# Mutating a nanobody against Arabidopsis LURP-one-related 7

The nanobody covered a patch of Arabidopsis thaliana Protein LURP-one-related 7 where strands and loops met the C-terminal helix. Lysines and arginines were plentiful there, alongside hydrophobic leucines and phenylalanines. Every structure here was modeled, and every verdict on binding was predicted from the modeled interface, not measured.

Target sequence: MADSETPYHPDPEDLRRIPVDLFASKKLPGLSSGDLGFADSSEHLVFILRKSSSSLKSLLDSSGVPLFSISRLHNGVWELHKGDVEKRKDLVLTVKRTSKRFSKTESEVSFAGESSENLVIKGVPFQKSCTIYSQDSIVAQTSLMYKLRQIYVGRSKFRLTIFPGSIDHSLVVAMVAIFLQG

Starting nanobody: ELQLVESGGGLVQAGGSLTVSCAASGFTFDDYAMGWSRQAPGKERELVAGITEGGSTYYADTVKGRFTISRDNAKNTLYLQMNSLKPEDTAMYYCAADQWFGMYSGDFDYWGQGTQVTVSG

Predicted starting complex, target first:
Amino acid sequence: MADSETPYHPDPEDLRRIPVDLFASKKLPGLSSGDLGFADSSEHLVFILRKSSSSLKSLLDSSGVPLFSISRLHNGVWELHKGDVEKRKDLVLTVKRTSKRFSKTESEVSFAGESSENLVIKGVPFQKSCTIYSQDSIVAQTSLMYKLRQIYVGRSKFRLTIFPGSIDHSLVVAMVAIFLQG
Amino acid sequence: ELQLVESGGGLVQAGGSLTVSCAASGFTFDDYAMGWSRQAPGKERELVAGITEGGSTYYADTVKGRFTISRDNAKNTLYLQMNSLKPEDTAMYYCAADQWFGMYSGDFDYWGQGTQVTVSG
Repeated sequence: MADSETPYHPDPEDLRRIPVDLFASKKLPGLSSGDLGFADSSEHLVFILRKSSSSLKSLLDSSGVPLFSISRLHNGVWELHKGDVEKRKDLVLTVKRTSKRFSKTESEVSFAGESSENLVIKGVPFQKSCTIYSQDSIVAQTSLMYKLRQIYVGRSKFRLTIFPGSIDHSLVVAMVAIFLQG
Repeated sequence: ELQLVESGGGLVQAGGSLTVSCAASGFTFDDYAMGWSRQAPGKERELVAGITEGGSTYYADTVKGRFTISRDNAKNTLYLQMNSLKPEDTAMYYCAADQWFGMYSGDFDYWGQGTQVTVSG
């Protein structure tokens, strides 16, 4: 039963009541060199971001199964498709930068299909500042993890907090990854 | 093998301008976040400017309005145009590249050897 579902979405009711933290890092138990991992508070991998070729990236689950492919188009628009980079399926969403003022960036997320719900992402990519809005509500937000003892052991991580709501966590992670690259 | 080679450093008078460049090879330049960090004698390394894969830029407060970062993906080259230079800008300037996003404090995967910029007067 548990093996047939994604590990981060066991029950929609739980998602709506409790914020979930994911921690992004290049160095995590079980993470291959060159990948970026998103782990839970116990450092168990939940998602893996992997570069495939040129402008193509894969978002994988903890077992390495492809969930989405991410591609950057020449016109600066980013696309998210279901499935592997070689067996891409339906377009899920696009992300396009709509404003850049000094270091601050805004982007719009448009979902494919008949839905007209758009999300707005605001922040400063290089400072790992990223907040996803649905109208006036915050869907997810990043923050930097800074601790004094990390001065000795190495690399800073950033935290992604996903607030209760209806948006799939894998889509949130994909949107954050796109915004921080774009 | 990934290589980053800086050039264009030198001695310049206060108030002057200088462009430093970074030639990149051995990787798909377009897919990397790039940055310029600097280190003055007795100081910690400081991220001066950054540019993401998608072209979003970042500048440290100490250089905003005076420095401009840019990338030419066709030439695999990163640039830093430095205007209105001050003696405080004297430092070794390092080109840096990161597979994922870059980090504010100079936590990049790859670094060049640096090019010296000295501002007198």

Numbering runs sequentially along each chain, without an antibody scheme. Each variant was built on, and compared with, the best design so far, called the working design.

## 1. Tyrosine in place of Met103

Met103, in the nanobody's CDR3, rested against target Lys128 and Ser156. With tyrosine there, predicted affinity was essentially unchanged, and the starting sequence remained the working design. The ring only grazed those residues and target Phe126, so its bulk apparently added little.

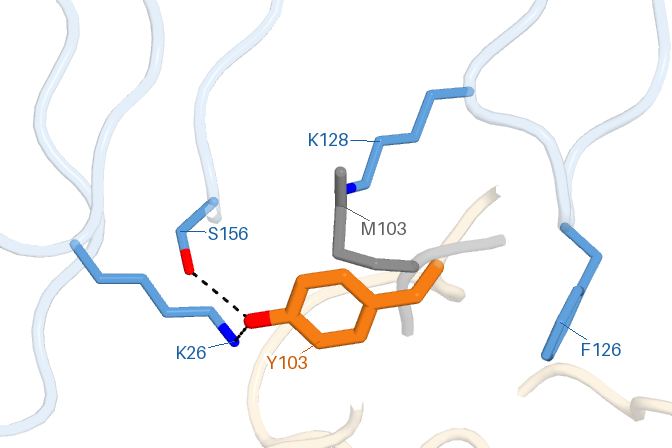
Tyrosine (orange) in place of Met103 (gray), with target Lys26, Phe126, Lys128 and Ser156 in blue. In every panel, a dashed line is a polar contact in that particular model; the discussion ignores those that don't recur across predictions.

## 2. Histidine in place of Thr57, methionine in place of Tyr104

Thr57 in CDR2 brushed target Phe102 and Ser103, while Tyr104 in CDR3 skimmed target Phe126. Predicted affinity held about level, and neither mutation was kept. The His57 backbone hydrogen-bonded to target Ser103, and Met104 lay against target Phe126 and Gln127, but these contacts brought no evident benefit.

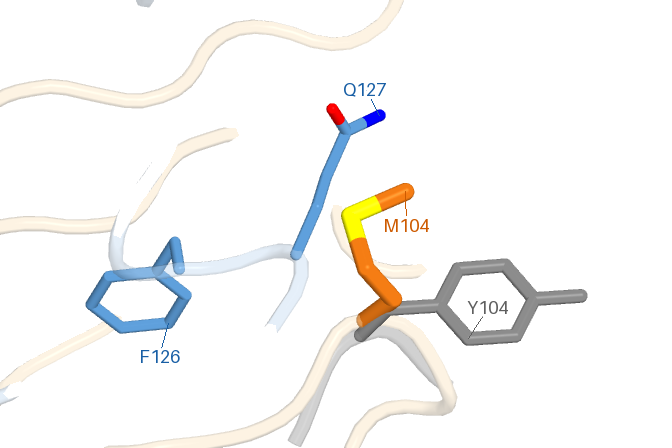
Methionine in place of Tyr104, beside target Phe126 and Gln127.

## 3. Asparagine in place of Ser56, glutamate in place of Met103

Ser56 in CDR2 touched target Pro125 and hydrogen-bonded to target Arg97 and the Gly182 backbone. Met103 leaned on target Lys128 and Ser156. The pair increased predicted affinity, making this variant the working design.

Asn56 kept the Pro125 and Gly182 contacts but bonded to target Thr105 instead of Arg97. Glu103 hydrogen-bonded to the target's Ser156 backbone, and nanobody Asp31 gained a salt bridge to target Lys57. An extra negative charge may have suited this basic surface, although neither mutation was tested alone.

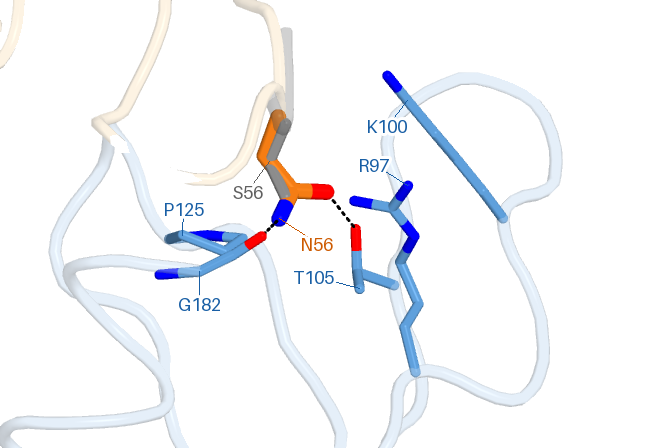
Asparagine in place of Ser56, with target Arg97, Thr105, Pro125 and Gly182.

## 4. Arginine in place of Thr57, glutamine in place of Trp100

Thr57 now hydrogen-bonded to target Lys100. Trp100 in CDR3 nestled among target Lys26, Leu36, Leu49, Arg50, Lys51 and Lys57, and bonded to the Gly34 backbone. Predicted affinity decreased, so the variant was dropped.

Arg57 made only glancing contacts. Gln100 formed hydrogen bonds but lacked the indole's packing, and neighboring Phe101 lost its packing against target Lys128 and Phe158. Removing a broad ring from among leucines and lysine stems was the likelier cause, though Arg57 may have contributed.

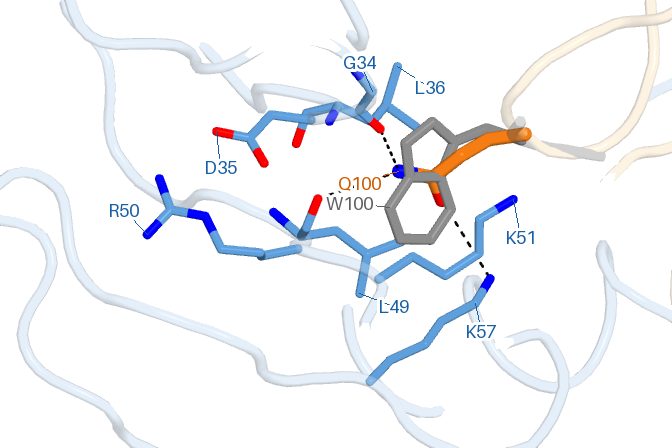
Glutamine in place of Trp100, among target Gly34, Leu36, Leu49, Lys51 and Lys57.

## 5. Arginine in place of Phe27, serine in place of Asn56

Phe27 in CDR1 had no lasting contact with the target, whereas Asn56 engaged target Thr105, Pro125 and Gly182. A slight increase in predicted affinity followed, and both mutations were carried forward.

Arg27 also stayed clear of the target, and Ser56 retained Pro125 and Gly182 but not Thr105. Nanobody Asp31 switched its salt bridge from target Lys57 to Lys51, and Glu103 lost its bond to target Ser156. The contacts did not clearly explain the gain.

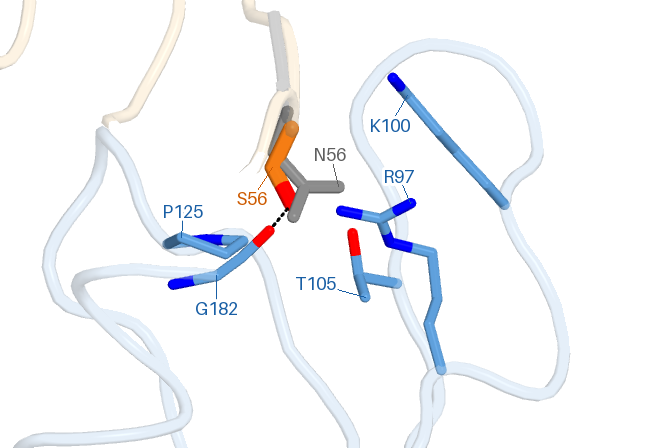
Serine in place of Asn56, near target Arg97, Thr105, Pro125 and Gly182.

## 6. Alanine in place of Gly35, leucine in place of Glu103, tryptophan in place of Tyr104

Gly35 in CDR1 had no consistent partner, Glu103 grazed target Lys26, Phe126 and Lys128, and Tyr104 rested on target Gln127. Together the mutations decreased predicted affinity and were discarded.

Ala35 brushed target Phe126, Leu103 met target Lys128 and Arg155, and Trp104 covered Phe126 and Gln127. However, the backbone of nanobody Gly102 lost its hydrogen bond to Lys128. The added hydrophobic bulk may have shifted CDR3 unfavorably.

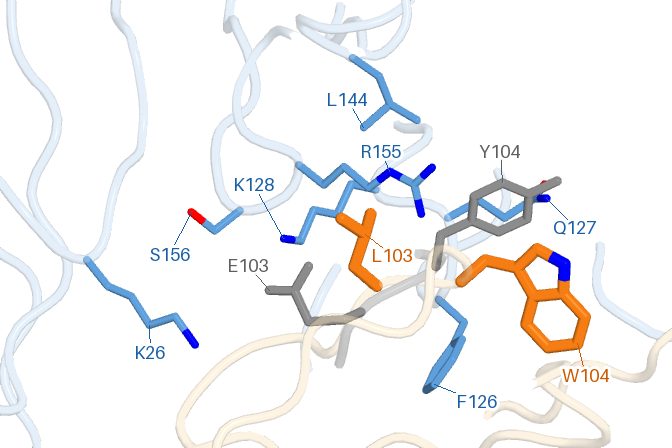
Leucine in place of Glu103 and tryptophan in place of Tyr104, with target Phe126, Gln127, Lys128 and Arg155.

## 7. Glutamate in place of Asp30, alanine in place of Gly35

In CDR1, Asp30 just reached target Ser54, and Gly35 lacked a regular contact. There was no appreciable change in predicted affinity, so the working design stood. The longer Glu30 hydrogen-bonded to Ser54, and Ala35 skimmed target Phe126. Nanobody Asp31 lost its salt bridge to target Lys51, perhaps canceling any gain.

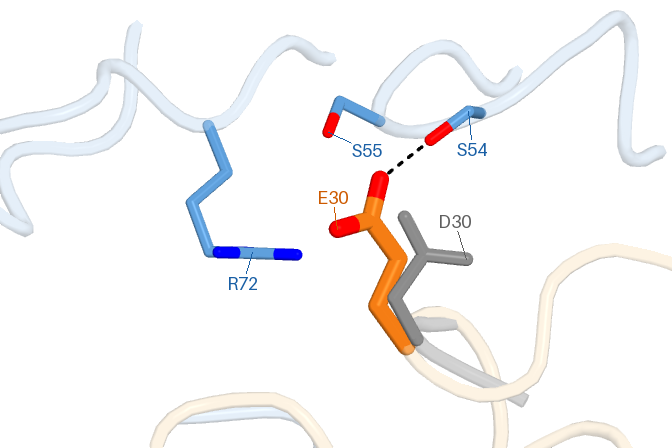
Glutamate in place of Asp30, near target Ser54, Ser55 and Arg72.

## 8. Tryptophan in place of Glu103

Glu103 lay in light contact with target Lys26, Phe126 and Lys128. Tryptophan left predicted affinity about where it was and was not adopted. It spread across target Lys128, Leu144, Tyr152 and Arg155 through Phe158, while nanobody Phe101 and Tyr104 lost packing against target Ala177 and Gln127, respectively. The new contacts seemingly came at the neighbors' expense.

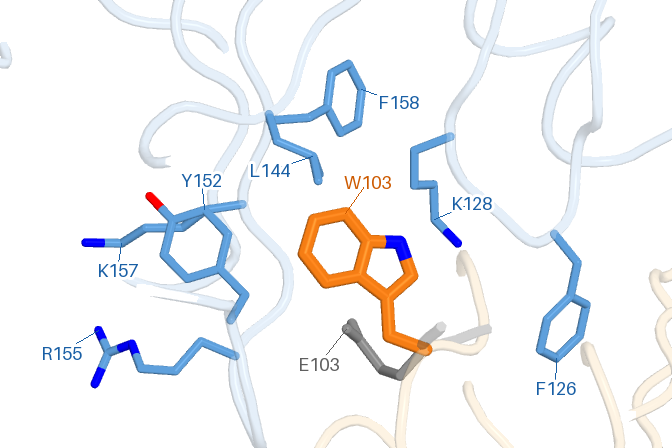
Tryptophan in place of Glu103, with target Lys128, Leu144, Tyr152, Arg155 and Phe158.

## 9. Threonine in place of Ser56

Ser56 sat against target Pro125 and bonded to the Gly182 backbone. Predicted affinity increased with this single mutation, and Thr56 joined the working design.

Threonine kept the Gly182 bond and added one to target Arg97, while nanobody Trp100 gained packing against target Lys26, Asp35 and Gln181. Serine had also reached Arg97 in the starting design, so that bond was probably not the whole explanation. Threonine's branching methyl group may have steadied the hydroxyl and the surrounding backbone.

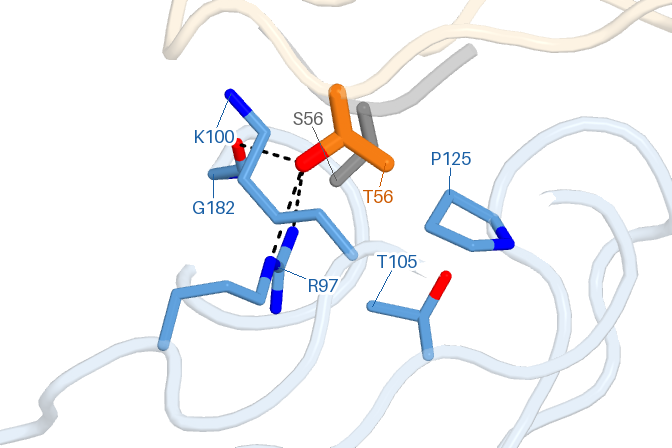
Threonine in place of Ser56, beside target Arg97, Pro125 and Gly182.

## 10. Aspartate in place of Glu53

Glu53 in CDR2 formed salt bridges with target Lys57 and Arg72, lay along Arg72, and shared a backbone hydrogen bond with target Gln181. Shortening it decreased predicted affinity, so glutamate stayed.

Asp53 preserved the salt bridges and the backbone bond, but not the packing along Arg72. Nanobody Trp100 and Phe101 also lost packing against target Asp35 and Lys128, respectively. Reaching the same partners with a shorter side chain may have pulled the interface out of its preferred fit.

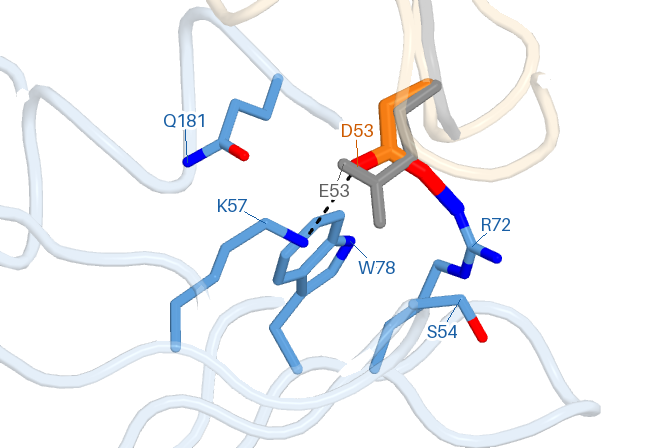
Aspartate in place of Glu53, with target Lys57, Arg72 and Gln181.

## 11. Serine in place of Gly35 and Thr56, tryptophan in place of Tyr104

Gly35 had no stable partner, and Thr56 bonded to target Arg97 and Gly182. Tyr104 now lay on target Phe126 and Gln127, sharing a backbone hydrogen bond with Phe126. This variant showed a decrease in predicted affinity and was set aside.

Ser35 grazed Phe126, and Ser56 kept threonine's bonds while touching target Pro125. Trp104 exchanged tyrosine's contacts for target Leu144. Either that displacement or the loss of threonine's methyl group could have been responsible.

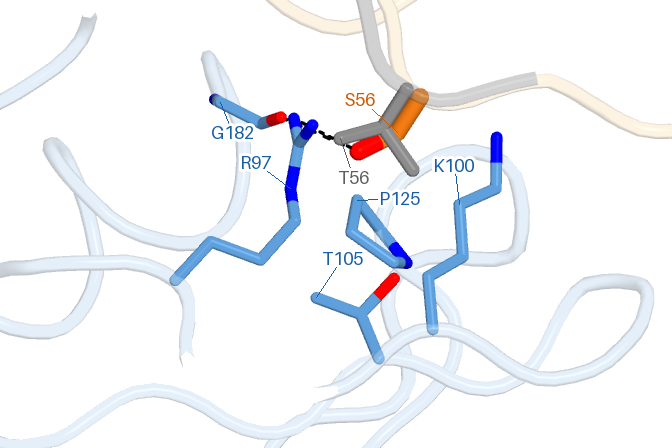
Serine in place of Thr56, with target Arg97, Pro125 and Gly182.

## 12. Alanine in place of Gly35, serine in place of Thr56

Gly35 again offered no firm contact, while Thr56 linked target Arg97 and Gly182. Predicted affinity decreased slightly, and the working design was retained. Ala35 pressed against target Phe126 and Ser56 maintained the hydrogen bonds, but nanobody Tyr104 lost its backbone bond to Phe126. The result was consistent with threonine offering more than a hydroxyl, though alanine's effect could not be separated.

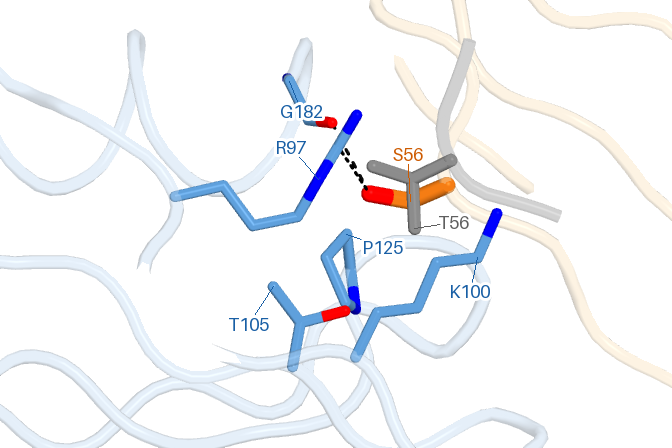
Serine in place of Thr56, near target Arg97, Thr105 and Gly182.

## 13. Phenylalanine in place of Arg27, serine in place of Thr56, arginine in place of Ala97

Neither Arg27 nor CDR3's Ala97 reliably touched the target, and Thr56 bonded to target Arg97 and Gly182. The combination gave a slight decrease in predicted affinity and was not kept.

The new phenylalanine and arginine found no lasting partners, and Ser56 bonded to target Thr105 instead of Arg97. Nanobody Asp98 lost its salt bridge to target Lys26, possibly disturbed by the positive charge introduced next door.

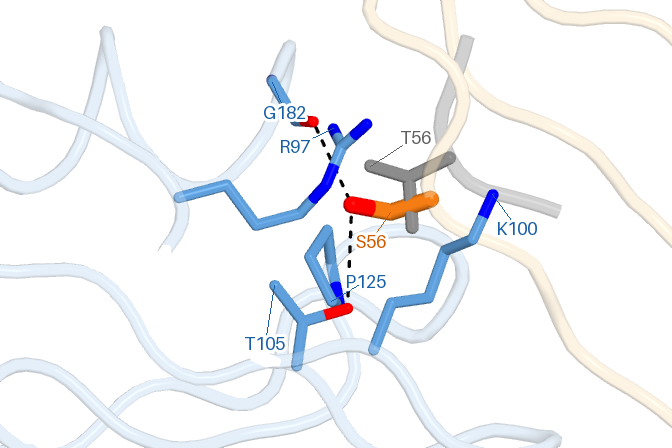
Serine in place of Thr56, beside target Thr105, Pro125 and Gly182.

## 14. Phenylalanine in place of Arg27, serine in place of Ala33 and Thr56

Arg27 had no regular contact, CDR1's Ala33 brushed target Phe126, and Thr56 held target Arg97 and Gly182. Predicted affinity decreased, leaving the working design as it was.

Phe27 remained unengaged, Ser33 only skimmed Phe126, and Ser56 kept the hydrogen bonds. Nanobody Asp31 lost its salt bridge to target Lys51 and its packing against Lys51 and Ser54. A shift in CDR1 may therefore have compounded the loss of threonine.

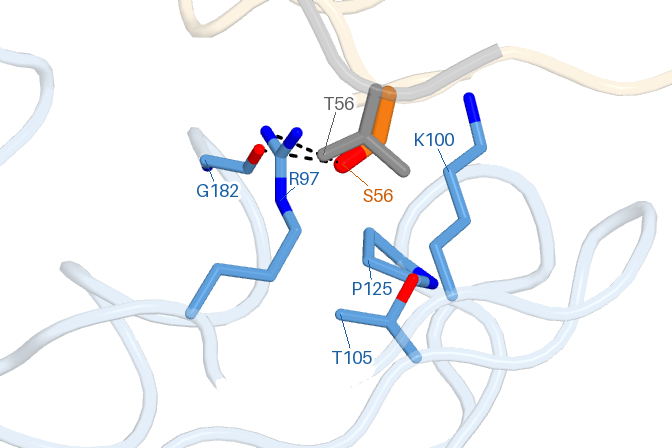
Serine in place of Thr56, with target Arg97, Lys100, Pro125 and Gly182.

## The final design

The best design was variant 9, with arginine in place of Phe27, threonine in place of Ser56 and glutamate in place of Met103. Its predicted affinity showed a large increase over the start, and its interface was modeled with confidence.

Final sequence: ELQLVESGGGLVQAGGSLTVSCAASGRTFDDYAMGWSRQAPGKERELVAGITEGGTTYYADTVKGRFTISRDNAKNTLYLQMNSLKPEDTAMYYCAADQWFGEYSGDFDYWGQGTQVTVSG

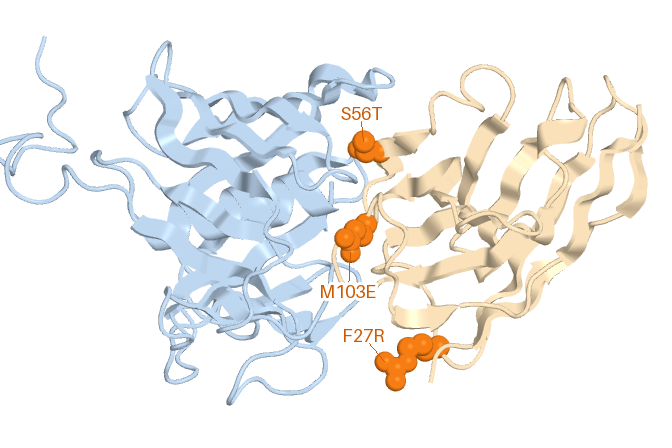
The final complex, with the target pale blue, the nanobody pale orange and the side chains that differ from the start as orange spheres.

## What this target wants from a binder

The predictions favored an aromatic center, with nanobody Trp100 against target Leu36 and Leu49, and Phe101 against target Phe158 and Leu180. Around it, acidic side chains met the target's basic ones: Asp31 with Lys51, Glu53 with Lys57 and Arg72, Asp98 and Asp109 with Lys26, and Asp107 with Arg155. Nanobody Tyr58, Tyr104 and Phe108 gathered around target Phe126.

The clearest preferences, each isolated by a single mutation, were threonine over serine at position 56 and glutamate over aspartate at 53. Position 103 tolerated varied side chains, and Glu103 and Arg27 were favored only as parts of combinations. The predictions argued against shortening Glu53 and, less directly, against glutamine at 100 or tryptophan at 104. Extra bulk brought no predicted benefit when existing contacts gave way to it.